# Mutating a nanobody against an AlpA family phage regulatory protein

The target, an AlpA family phage regulatory protein from Pseudomonadaceae: MKQKKPANPPAPLLFTMAEVMELLKYKSRQAVYDLLRRDETFPRPRRTPTGYLVWLSAEVFAWVSALPVAEFTGADAIEAHALRELEAAR

The starting nanobody: QVQLAESGGGLVQAGGSLRLSCAASGRLSSFDIMGWFRQAPGKERDFVAGIIISKGYTYYADSVKGRFTITRDNYKNTLYLQMDSLKPEDTAVYYCKGLRLGDGGIVPYAVWGQGTLVTVSS

A model of the two together, with the target as the first chain:
């Protein structure tokens, strides 16, 4: 049988609070509420008929992808890679 | 940090296909998110496609949905962009990006490749 491996799974349309926490590496629901309160650019959730908070997953992905972080290219990436390997070895 | 290097760009006629590769110097799981961006001359760098590495969830800009497919090979530590039904407006330098979010002692950062030129002629 020659079934090739499936491509990436389709992204869910919505993320739950737990899925948002997992992506952002947050340890509590309060951290997400604090983010919503302090940062108007973080996507606003919607409320399901049953009362759950949910987010459009594409909006969360776009926001995370646009976070202002330290950026590295070419030669910079080589040096930063070496430093992080040294830190990981500790 | 893991380094990224793109390849596979070139000249192709409209309606044609190309596959771009982004080879990583280490494991793709060193990143939380990876993606492809493109920059046409005189324009800002635009999002094309992305993936959440831990889950494999993919996201696409509206302009490329149905035509482009992002995939990965964790064995080869390589991210791919299959580009089908290419249009002249897809002409750009294509960049691969990896994003590592912070989790305690790790400061968040992003790594970019040097880019690969895709030219789509009419």
């Amino acid at each position: 049988m020659k079934q090739k491996k499936p491509a990436n799974p389709p992204a869910p349309l919505l993320f739950t609070m737990a899925e948002v926490m997992e992506l952002l590496k947050y340890k509590s629901r309060q951290a997400v509420y604090d983010l919503l309160r302090r940062d108007e650019t973080f996507p606003r959730p919607r409320r399901t008929p049953t009362g759950y908070l949910v987010w459009l997953s594409a909006e969360v992905f776009a926001w995370v992808s646009a976070l202002p972080v330290a950026e590295f290219t070419g030669a910079d990436a080589i040096e930063a890679h070496a430093l992080r390997e040294l830190e990981a070895a500790r | 940090q893991v380094q990224l290097a793109e390849s596979g760009g070139g000249l192709v006629q409209a309606g044609g296909s190309l596959r771009l590769s982004c080879a990583a110097s280490g494991r793709l799981s060193s990143f939380d998110i990876m993606g492809w961006f493109r920059q046409a001359p005189g324009k800002e760098r635009d999002f094309v496609a992305g993936i959440i590495i831990s889950k494999g969830y993919t996201y696409y800009a509206d302009s490329v949905k149905g035509r482009f497919t992002i995939t990965r090979d964790n064995y080869k530590n390589t991210l791919y962009l299959q580009m089908d039904s290419l249009k002249p407006e897809d002409t750009a330098v294509y960049y691969c990006k990896g994003l590592r979010l912070g989790d305690g002692g790790i400061v968040p950062y992003a790594v970019w490749g040097q880019g690969t030129l895709v030219t789509v002629s009419s």

Let's begin with the site. Target residues Leu23, Phe61 and Val64 formed a hydrophobic patch on helices, with the charged Glu22 and Lys25 nearby. The binder's CDR2 also reached a proline-rich target loop beginning at Asn8, while CDR3 followed another from Val69 to Phe72. Numbering runs sequentially along each chain, without an antibody scheme.

The structures were computed rather than measured, so every effect on binding is a prediction. Each trial mutated the template, meaning the best design so far.

## Trial 1: Ile33 to His, Tyr57 to Arg, Tyr59 to Asp, Tyr109 to Trp

These substitutions sharply reduced predicted affinity and left no reliable pose. In the template, binder Tyr57 lay against target Pro9, Ala11, Pro12 and Phe15, and binder Tyr59 against target Ala11, Ser57, Ala58 and Phe61. Charges plausibly suited those largely nonpolar surfaces badly, though four simultaneous mutations prevented singling one out.

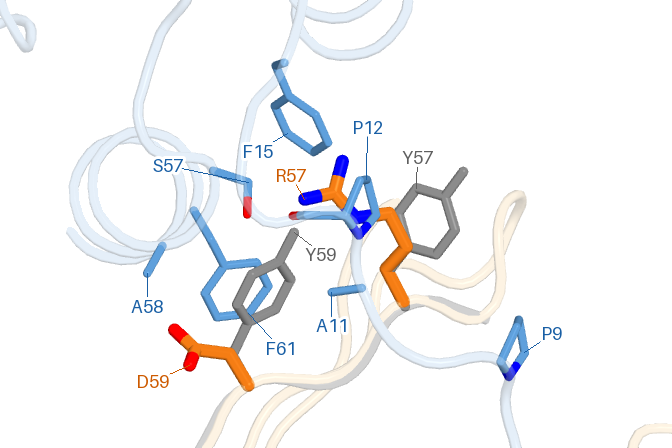
Tyr59 to Asp and Tyr57 to Arg, overlaid on the template pose near target Pro12, Phe15 and Phe61, with old side chains gray, new ones orange and target residues blue. Here and below, any dashes link polar atoms that lie close in one sampled model; a bond that most other predictions lack is treated as absent in the text.

## Trial 2: Ile33 to Val, Leu99 to Gln

This variant was predicted to be strongly affinity-lowering. In CDR1, Val33 kept isoleucine's contacts with target Phe61 and Val64. In CDR3, Gln99 traded leucine's packing against target Val64 and Val69 for a hydrogen bond to the Val64 backbone. The pose shifted and contacts with target Ala70, Phe72 and Arg84 were lost, suggesting that one polar bond was poor compensation.

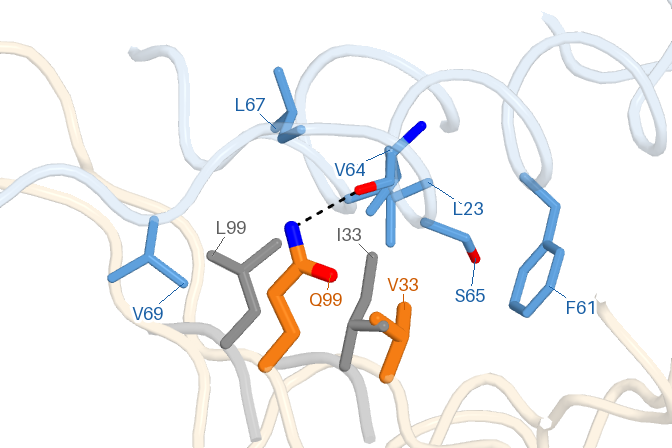
Ile33 to Val and Leu99 to Gln, with target Phe61, Val64 and Val69.

## Trial 3: Tyr57 to Asn, Thr58 to Asp, Gly102 to Phe, Asp103 to Ser

When the binder took on these mutations, its modelled engagement was severely impaired, and no pose could be trusted. They removed both the ring lying along the target's prolines and binder Asp103's salt bridge to target Lys25. Either loss could have mattered, as could the new charge or bulk.

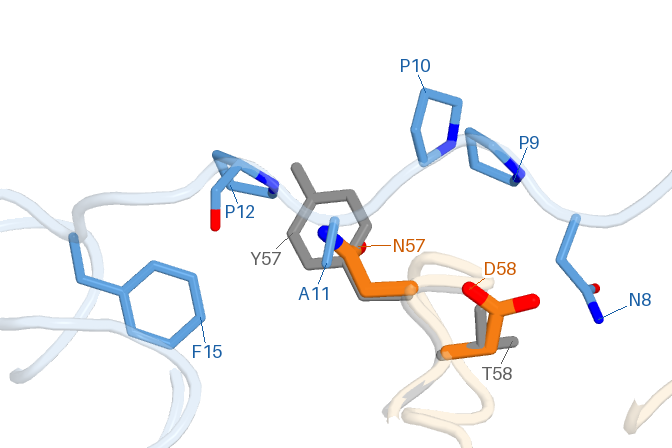
Tyr57 to Asn and Thr58 to Asp, overlaid on the template pose beside target Asn8 through Pro12.

## Trial 4: Asp32 to Tyr, Ile33 to Trp, Gly56 to Leu, Asp103 to Glu

Here predicted binding fell steeply, again without a dependable pose. Both binder aspartates had paired with target Lys25, and only position 103 kept its charge. Bulk also arrived at 33, facing the hydrophobic patch, and at 56, beside target Asn8 and Pro9, so crowding was one possible cause.

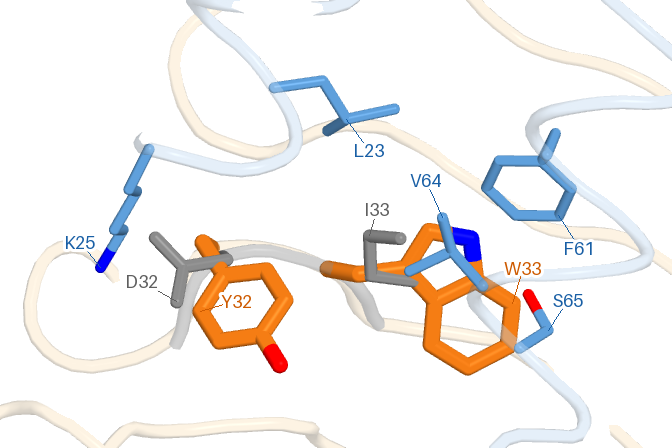
Ile33 to Trp and Asp32 to Tyr, overlaid on the template pose near target Lys25, Phe61 and Val64.

## Trial 5: Ile52 to Thr, Tyr109 to Phe

Computed binding under this pair was badly impaired, with no convincing pose. Binder Ile52 had packed against target Leu23 and Phe61, and threonine offered them less hydrophobic surface. Binder position 109, which had rested on target Ala70, Phe72 and Arg84, lost only a hydroxyl, but its share could not be separated.

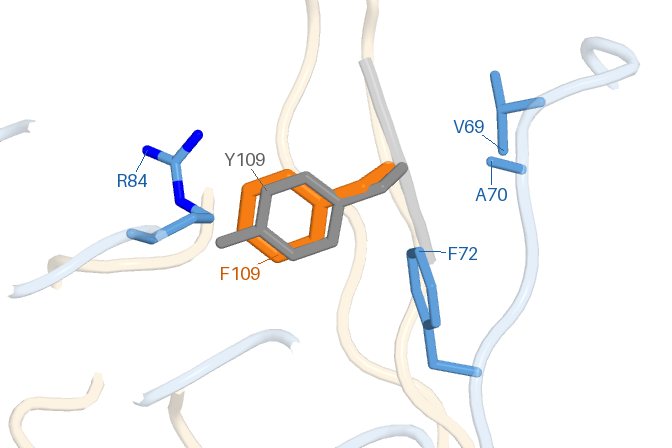
Tyr109 to Phe, overlaid on the template pose near target Ala70, Phe72 and Arg84.

## Trial 6: Gly50 to Phe, Thr58 to Leu, Lys97 to Ala, Gly102 to Tyr

Our model suggested that these mutations greatly hindered recognition, and it settled on no pose. Rings replaced binder glycines that had just grazed target Phe61 and Lys25, where room may have been short. Alanine also could not make binder Lys97's hydrogen bond to the backbone of target Ser65.

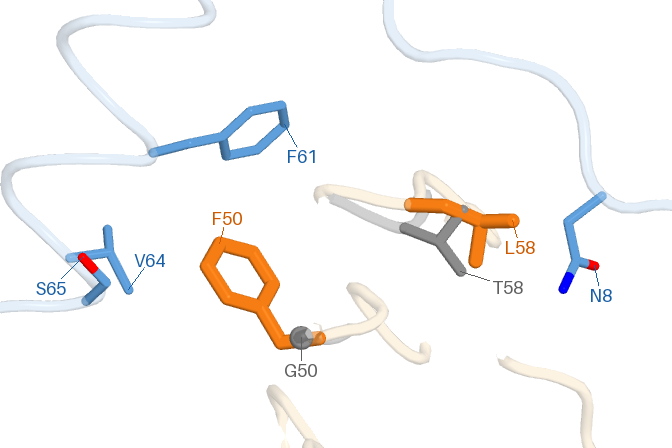
Thr58 to Leu and Gly50 to Phe, with target Asn8 and Phe61.

## Trial 7: Tyr57 to Glu, Tyr59 to Arg, Asp103 to Asn, Tyr109 to Gln

These substitutions cut predicted affinity drastically, leaving the pose uncertain. Three packing tyrosines of the binder were gone, along with a salt bridge. The charges at 57 and 59 were opposite to those in trial 1, which hinted that neither sign could replace a ring there.

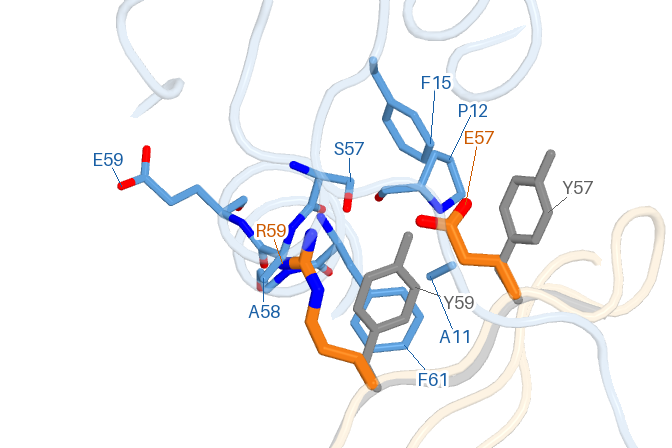
Tyr59 to Arg and Tyr57 to Glu, overlaid on the template pose near target Pro12, Phe15 and Phe61.

## Trial 8: Gly50 to Ala, Lys55 to Arg

This variant was computed to be markedly affinity-lowering. Binder Arg55 kept lysine's salt bridge to target Glu22 and added one to Glu19, while binder Ala50 packed against target Phe61. However, binder Ile52 lost Phe61, and binder Tyr59 stopped packing against target Ser57 and Ala58. The gains may have displaced more valuable contacts.

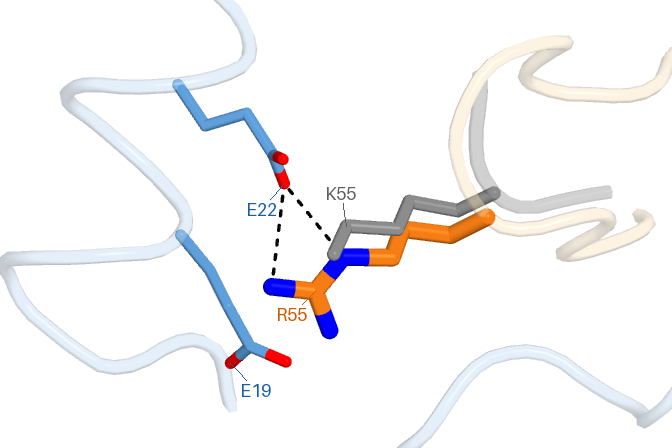
Lys55 to Arg, with target Glu19 and Glu22.

## Trial 9: Ile33 to Trp, Gly102 to Gln

With these two mutations, the binder's expected engagement was impaired. In a shifted pose, binder Trp33 kept target Phe61 but exchanged Val64 for Ser65, and binder Gln102 reached target Leu83. Binder Asp103 switched from target Lys25 to Lys27, while binder Leu99 lost target Val69. Added bulk seemed to rearrange the interface at the expense of its valine contacts.

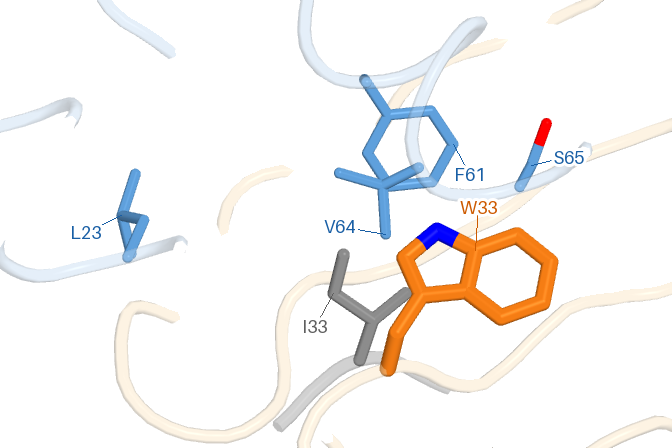
Ile33 to Trp, with target Leu23, Phe61, Val64 and Ser65.

## Trial 10: Ile52 to Trp, Thr58 to Ile, Gly102 to Ser, Asp103 to Tyr

Here the mutations raised predicted binding, and all four entered the template. Binder Trp52 kept isoleucine's contacts with target Leu23 and Phe61 and extended to Phe15 and Glu22, as a broad ring can. Binder Ile58 still met target Asn8, and binder Ser102 made only glancing contact. Binder Tyr103 gave up the Lys25 salt bridge to pack against target Lys27.

The pose shifted, bringing binder Ile33 onto target Leu23 and framework Phe37 onto target Ser65 and Ala66. Binder Arg100 no longer sat near the like-charged target Lys25. Broader packing and less repulsion plausibly outweighed the lost contacts, though no mutation was tested alone.

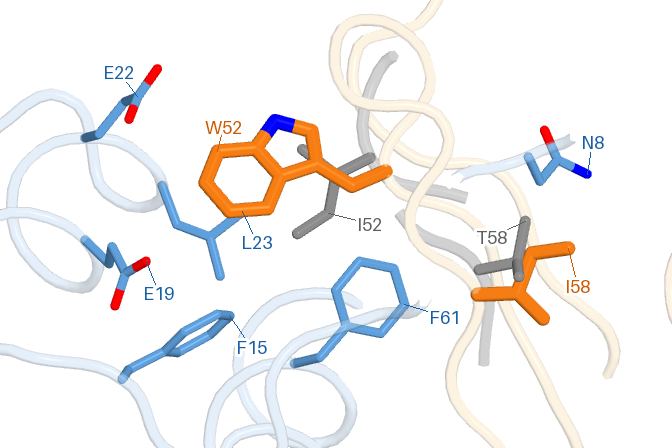
Ile52 to Trp and Thr58 to Ile, with target Asn8, Phe15, Glu22, Leu23 and Phe61.

## Trial 11: Asp32 to Ser, Tyr59 to Phe

Modelled binding under this pair was improved, and both were carried forward. Binder Phe59 retained tyrosine's packing against target Ala11, Phe15, Ser57, Ala58 and Phe61. The hydroxyl's original hydrogen bond to Ser57 had already gone, so it was probably expendable. Binder Ser32 surrendered the remaining salt bridge to target Lys25, while binder Leu101 gained target Leu24. Which mutation helped remained unresolved.

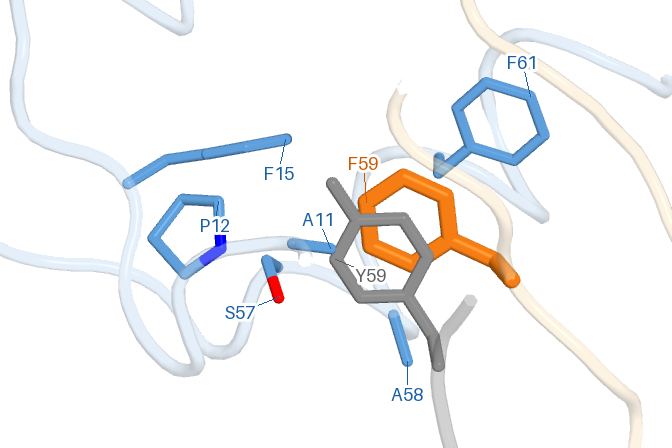
Tyr59 to Phe, with target Ala11, Phe15, Ser57, Ala58 and Phe61.

## Trial 12: Ile51 to Tyr, Val111 to Tyr

Our model suggested that these mutations hindered recognition. Both original binder residues had only brushed the target. Tyr51 now packed against and hydrogen-bonded to target Asn8, Tyr111 found no stable partner, and the pose moved. The contacts did not explain the decline.

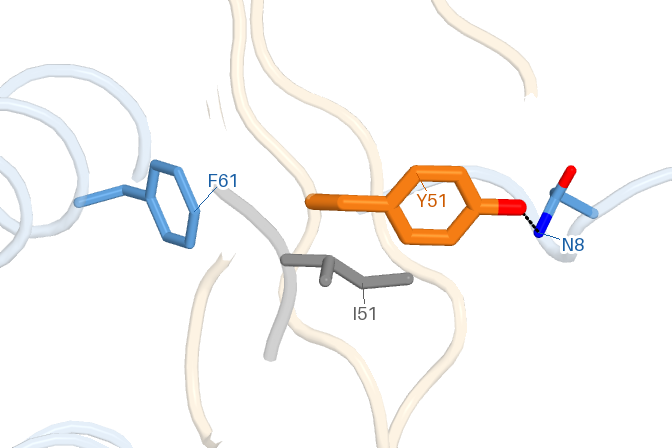
Ile51 to Tyr, with target Asn8 and Phe61.

## Trial 13: Leu99 to Pro, Tyr103 to Phe

These substitutions greatly reduced predicted affinity. Binder Leu99 had packed against target Val64, and binder Tyr103 by now against target Lys25 and Lys27. Neither replacement held a contact, and the shifted pose also lost packing on target Leu23 and Leu24. Proline restricts the backbone and may have reshaped CDR3, though the missing hydroxyl could also have mattered.

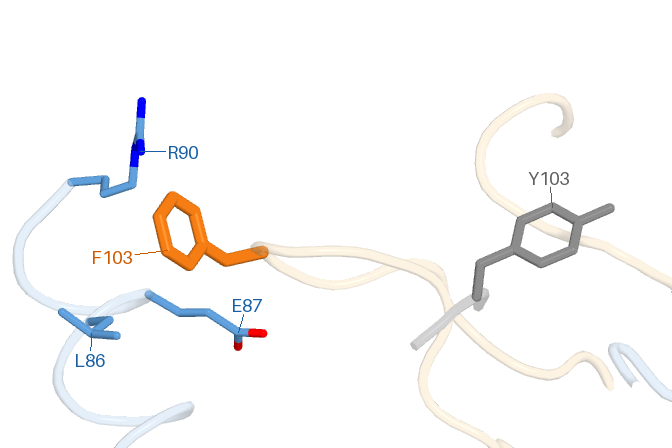
Tyr103 to Phe, with the template overlaid on the new pose near target Leu86, Glu87 and Arg90.

## Trial 14: Ile58 to Thr, Phe59 to Tyr, Tyr103 to Asp, Pro108 to Glu

This variant, which restored three starting residues, was predicted to be affinity-lowering. Binder Asp103 formed a salt bridge with target Lys27, but as the pose shifted, binder positions 58, 59, 99 and 108 lost their packing on target Asn8, Ala58, Val64 and Val69, respectively. The charge pair apparently could not repay those losses.

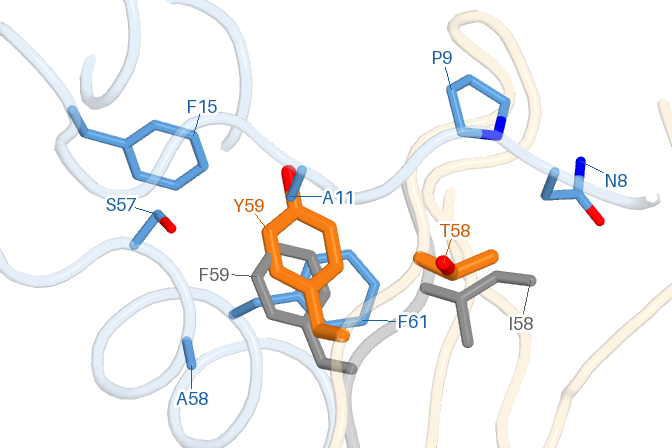
Phe59 to Tyr and Ile58 to Thr, with target Asn8, Ala11, Ala58 and Phe61.

## Trial 15: Ser30 to Asp, Lys55 to Phe, Phe59 to Tyr, Tyr109 to Phe

Once the binder took on this set, its computed engagement was heavily impaired. Binder Phe55 packed against target Glu22 and Leu23 but could not keep the salt bridge. In the altered pose, binder Tyr59 lost target Phe15, binder Phe109 left target Ala70 and Phe72, and position 30 remained out of contact. Phe109 had also featured in trial 5, making it a suspect without isolating it.

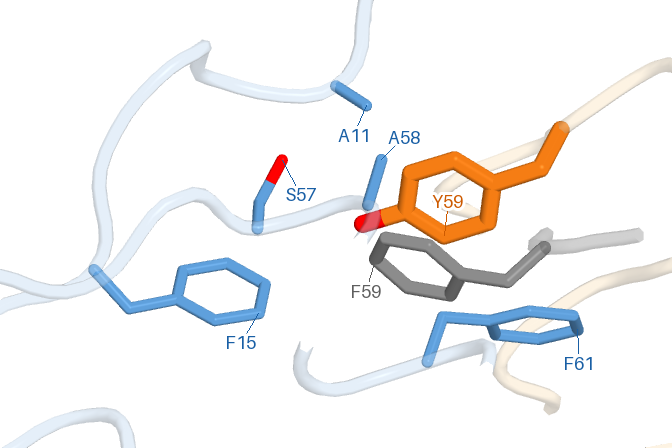
Phe59 to Tyr, with target Ala11, Phe15, Ser57, Ala58 and Phe61.

## Trial 16: Phe59 to Asn, Lys97 to Pro, Leu99 to Phe, Ser102 to Gly

Here predicted binding dropped sharply. Binder Asn59 kept only target Phe61 from the ring's broad footprint, and binder Pro97 lost the hydrogen bond to target Ser65. Binder Phe99 added target Ser65 and Leu67, while Gly102 stayed peripheral. The pose shifted and framework Phe47 left target Phe61 and Ala62, so eroded central packing was a likely cause.

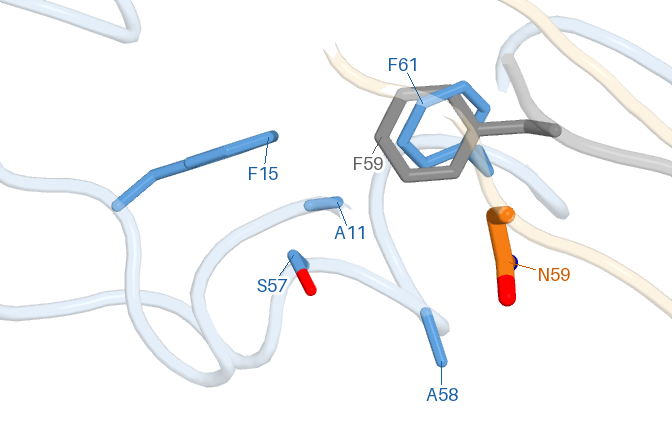
Phe59 to Asn, with target Ala11, Phe15, Ser57, Ala58 and Phe61.

## Trial 17: Ile33 to Glu, Tyr57 to Leu, Leu101 to Trp, Pro108 to Asn

Predicted binding under these mutations was severely impaired, with no credible pose. All four replaced binder residues that had packed against the target. Glu33 was especially suspect, since burying a charge against target Leu23, Phe61 and Val64 would be costly.

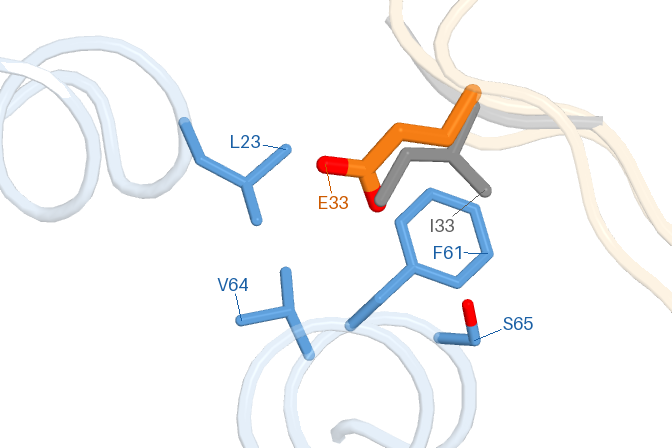
Ile33 to Glu, overlaid on the template pose near target Leu23, Phe61 and Val64.

## What the predictions favored

The best design came from trial 11. It carried Asp32 to Ser, Ile52 to Trp, Thr58 to Ile, Tyr59 to Phe, Gly102 to Ser and Asp103 to Tyr, and was predicted to bind better than the start, with a confidently modelled interface.

Its sequence: QVQLAESGGGLVQAGGSLRLSCAASGRLSSFSIMGWFRQAPGKERDFVAGIWISKGYIFYADSVKGRFTITRDNYKNTLYLQMDSLKPEDTAVYYCKGLRLSYGGIVPYAVWGQGTLVTVSS

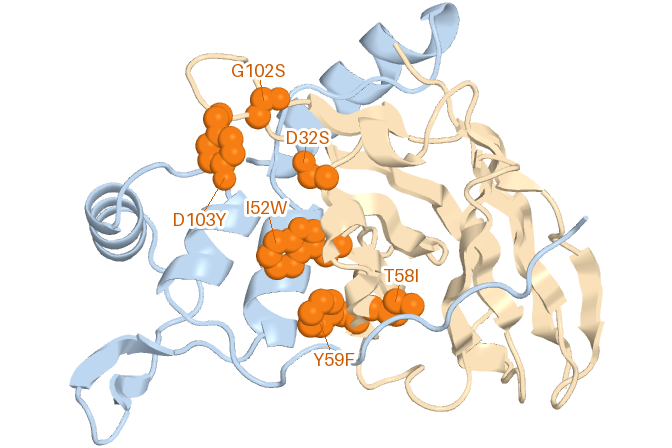
The whole final complex, with the target pale blue, the binder pale orange and side chains differing from the start as orange spheres.

So what did this target want? Mutations always came in groups, making individual preferences tentative, but the predictions favored broad hydrophobic coverage of target Phe15, Leu23, Phe61 and Val64. The binder supplied it with aromatic rings at 52 and 59, mid-sized aliphatic side chains at 33 and 99, and framework Phe47.

Around that core, they favored binder Tyr57 along the target's prolines, Lys55 opposite target Glu22, and Lys97 bonded to the backbone of target Ser65. Binder Leu101 and Tyr103 packed around target Lys25, whose salt bridges appeared dispensable. Binder Pro108, Tyr109, Ala110 and Trp112 held the target's Val69 to Phe72 loop through packing and hydrogen bonds.

The changes to avoid, on these predictions, were charged or small polar residues at binder 33, 57 and 59, proline at 97 or 99, and extra bulk at 33 or 50. New polar bonds did not pay when the hydrophobic packing slipped.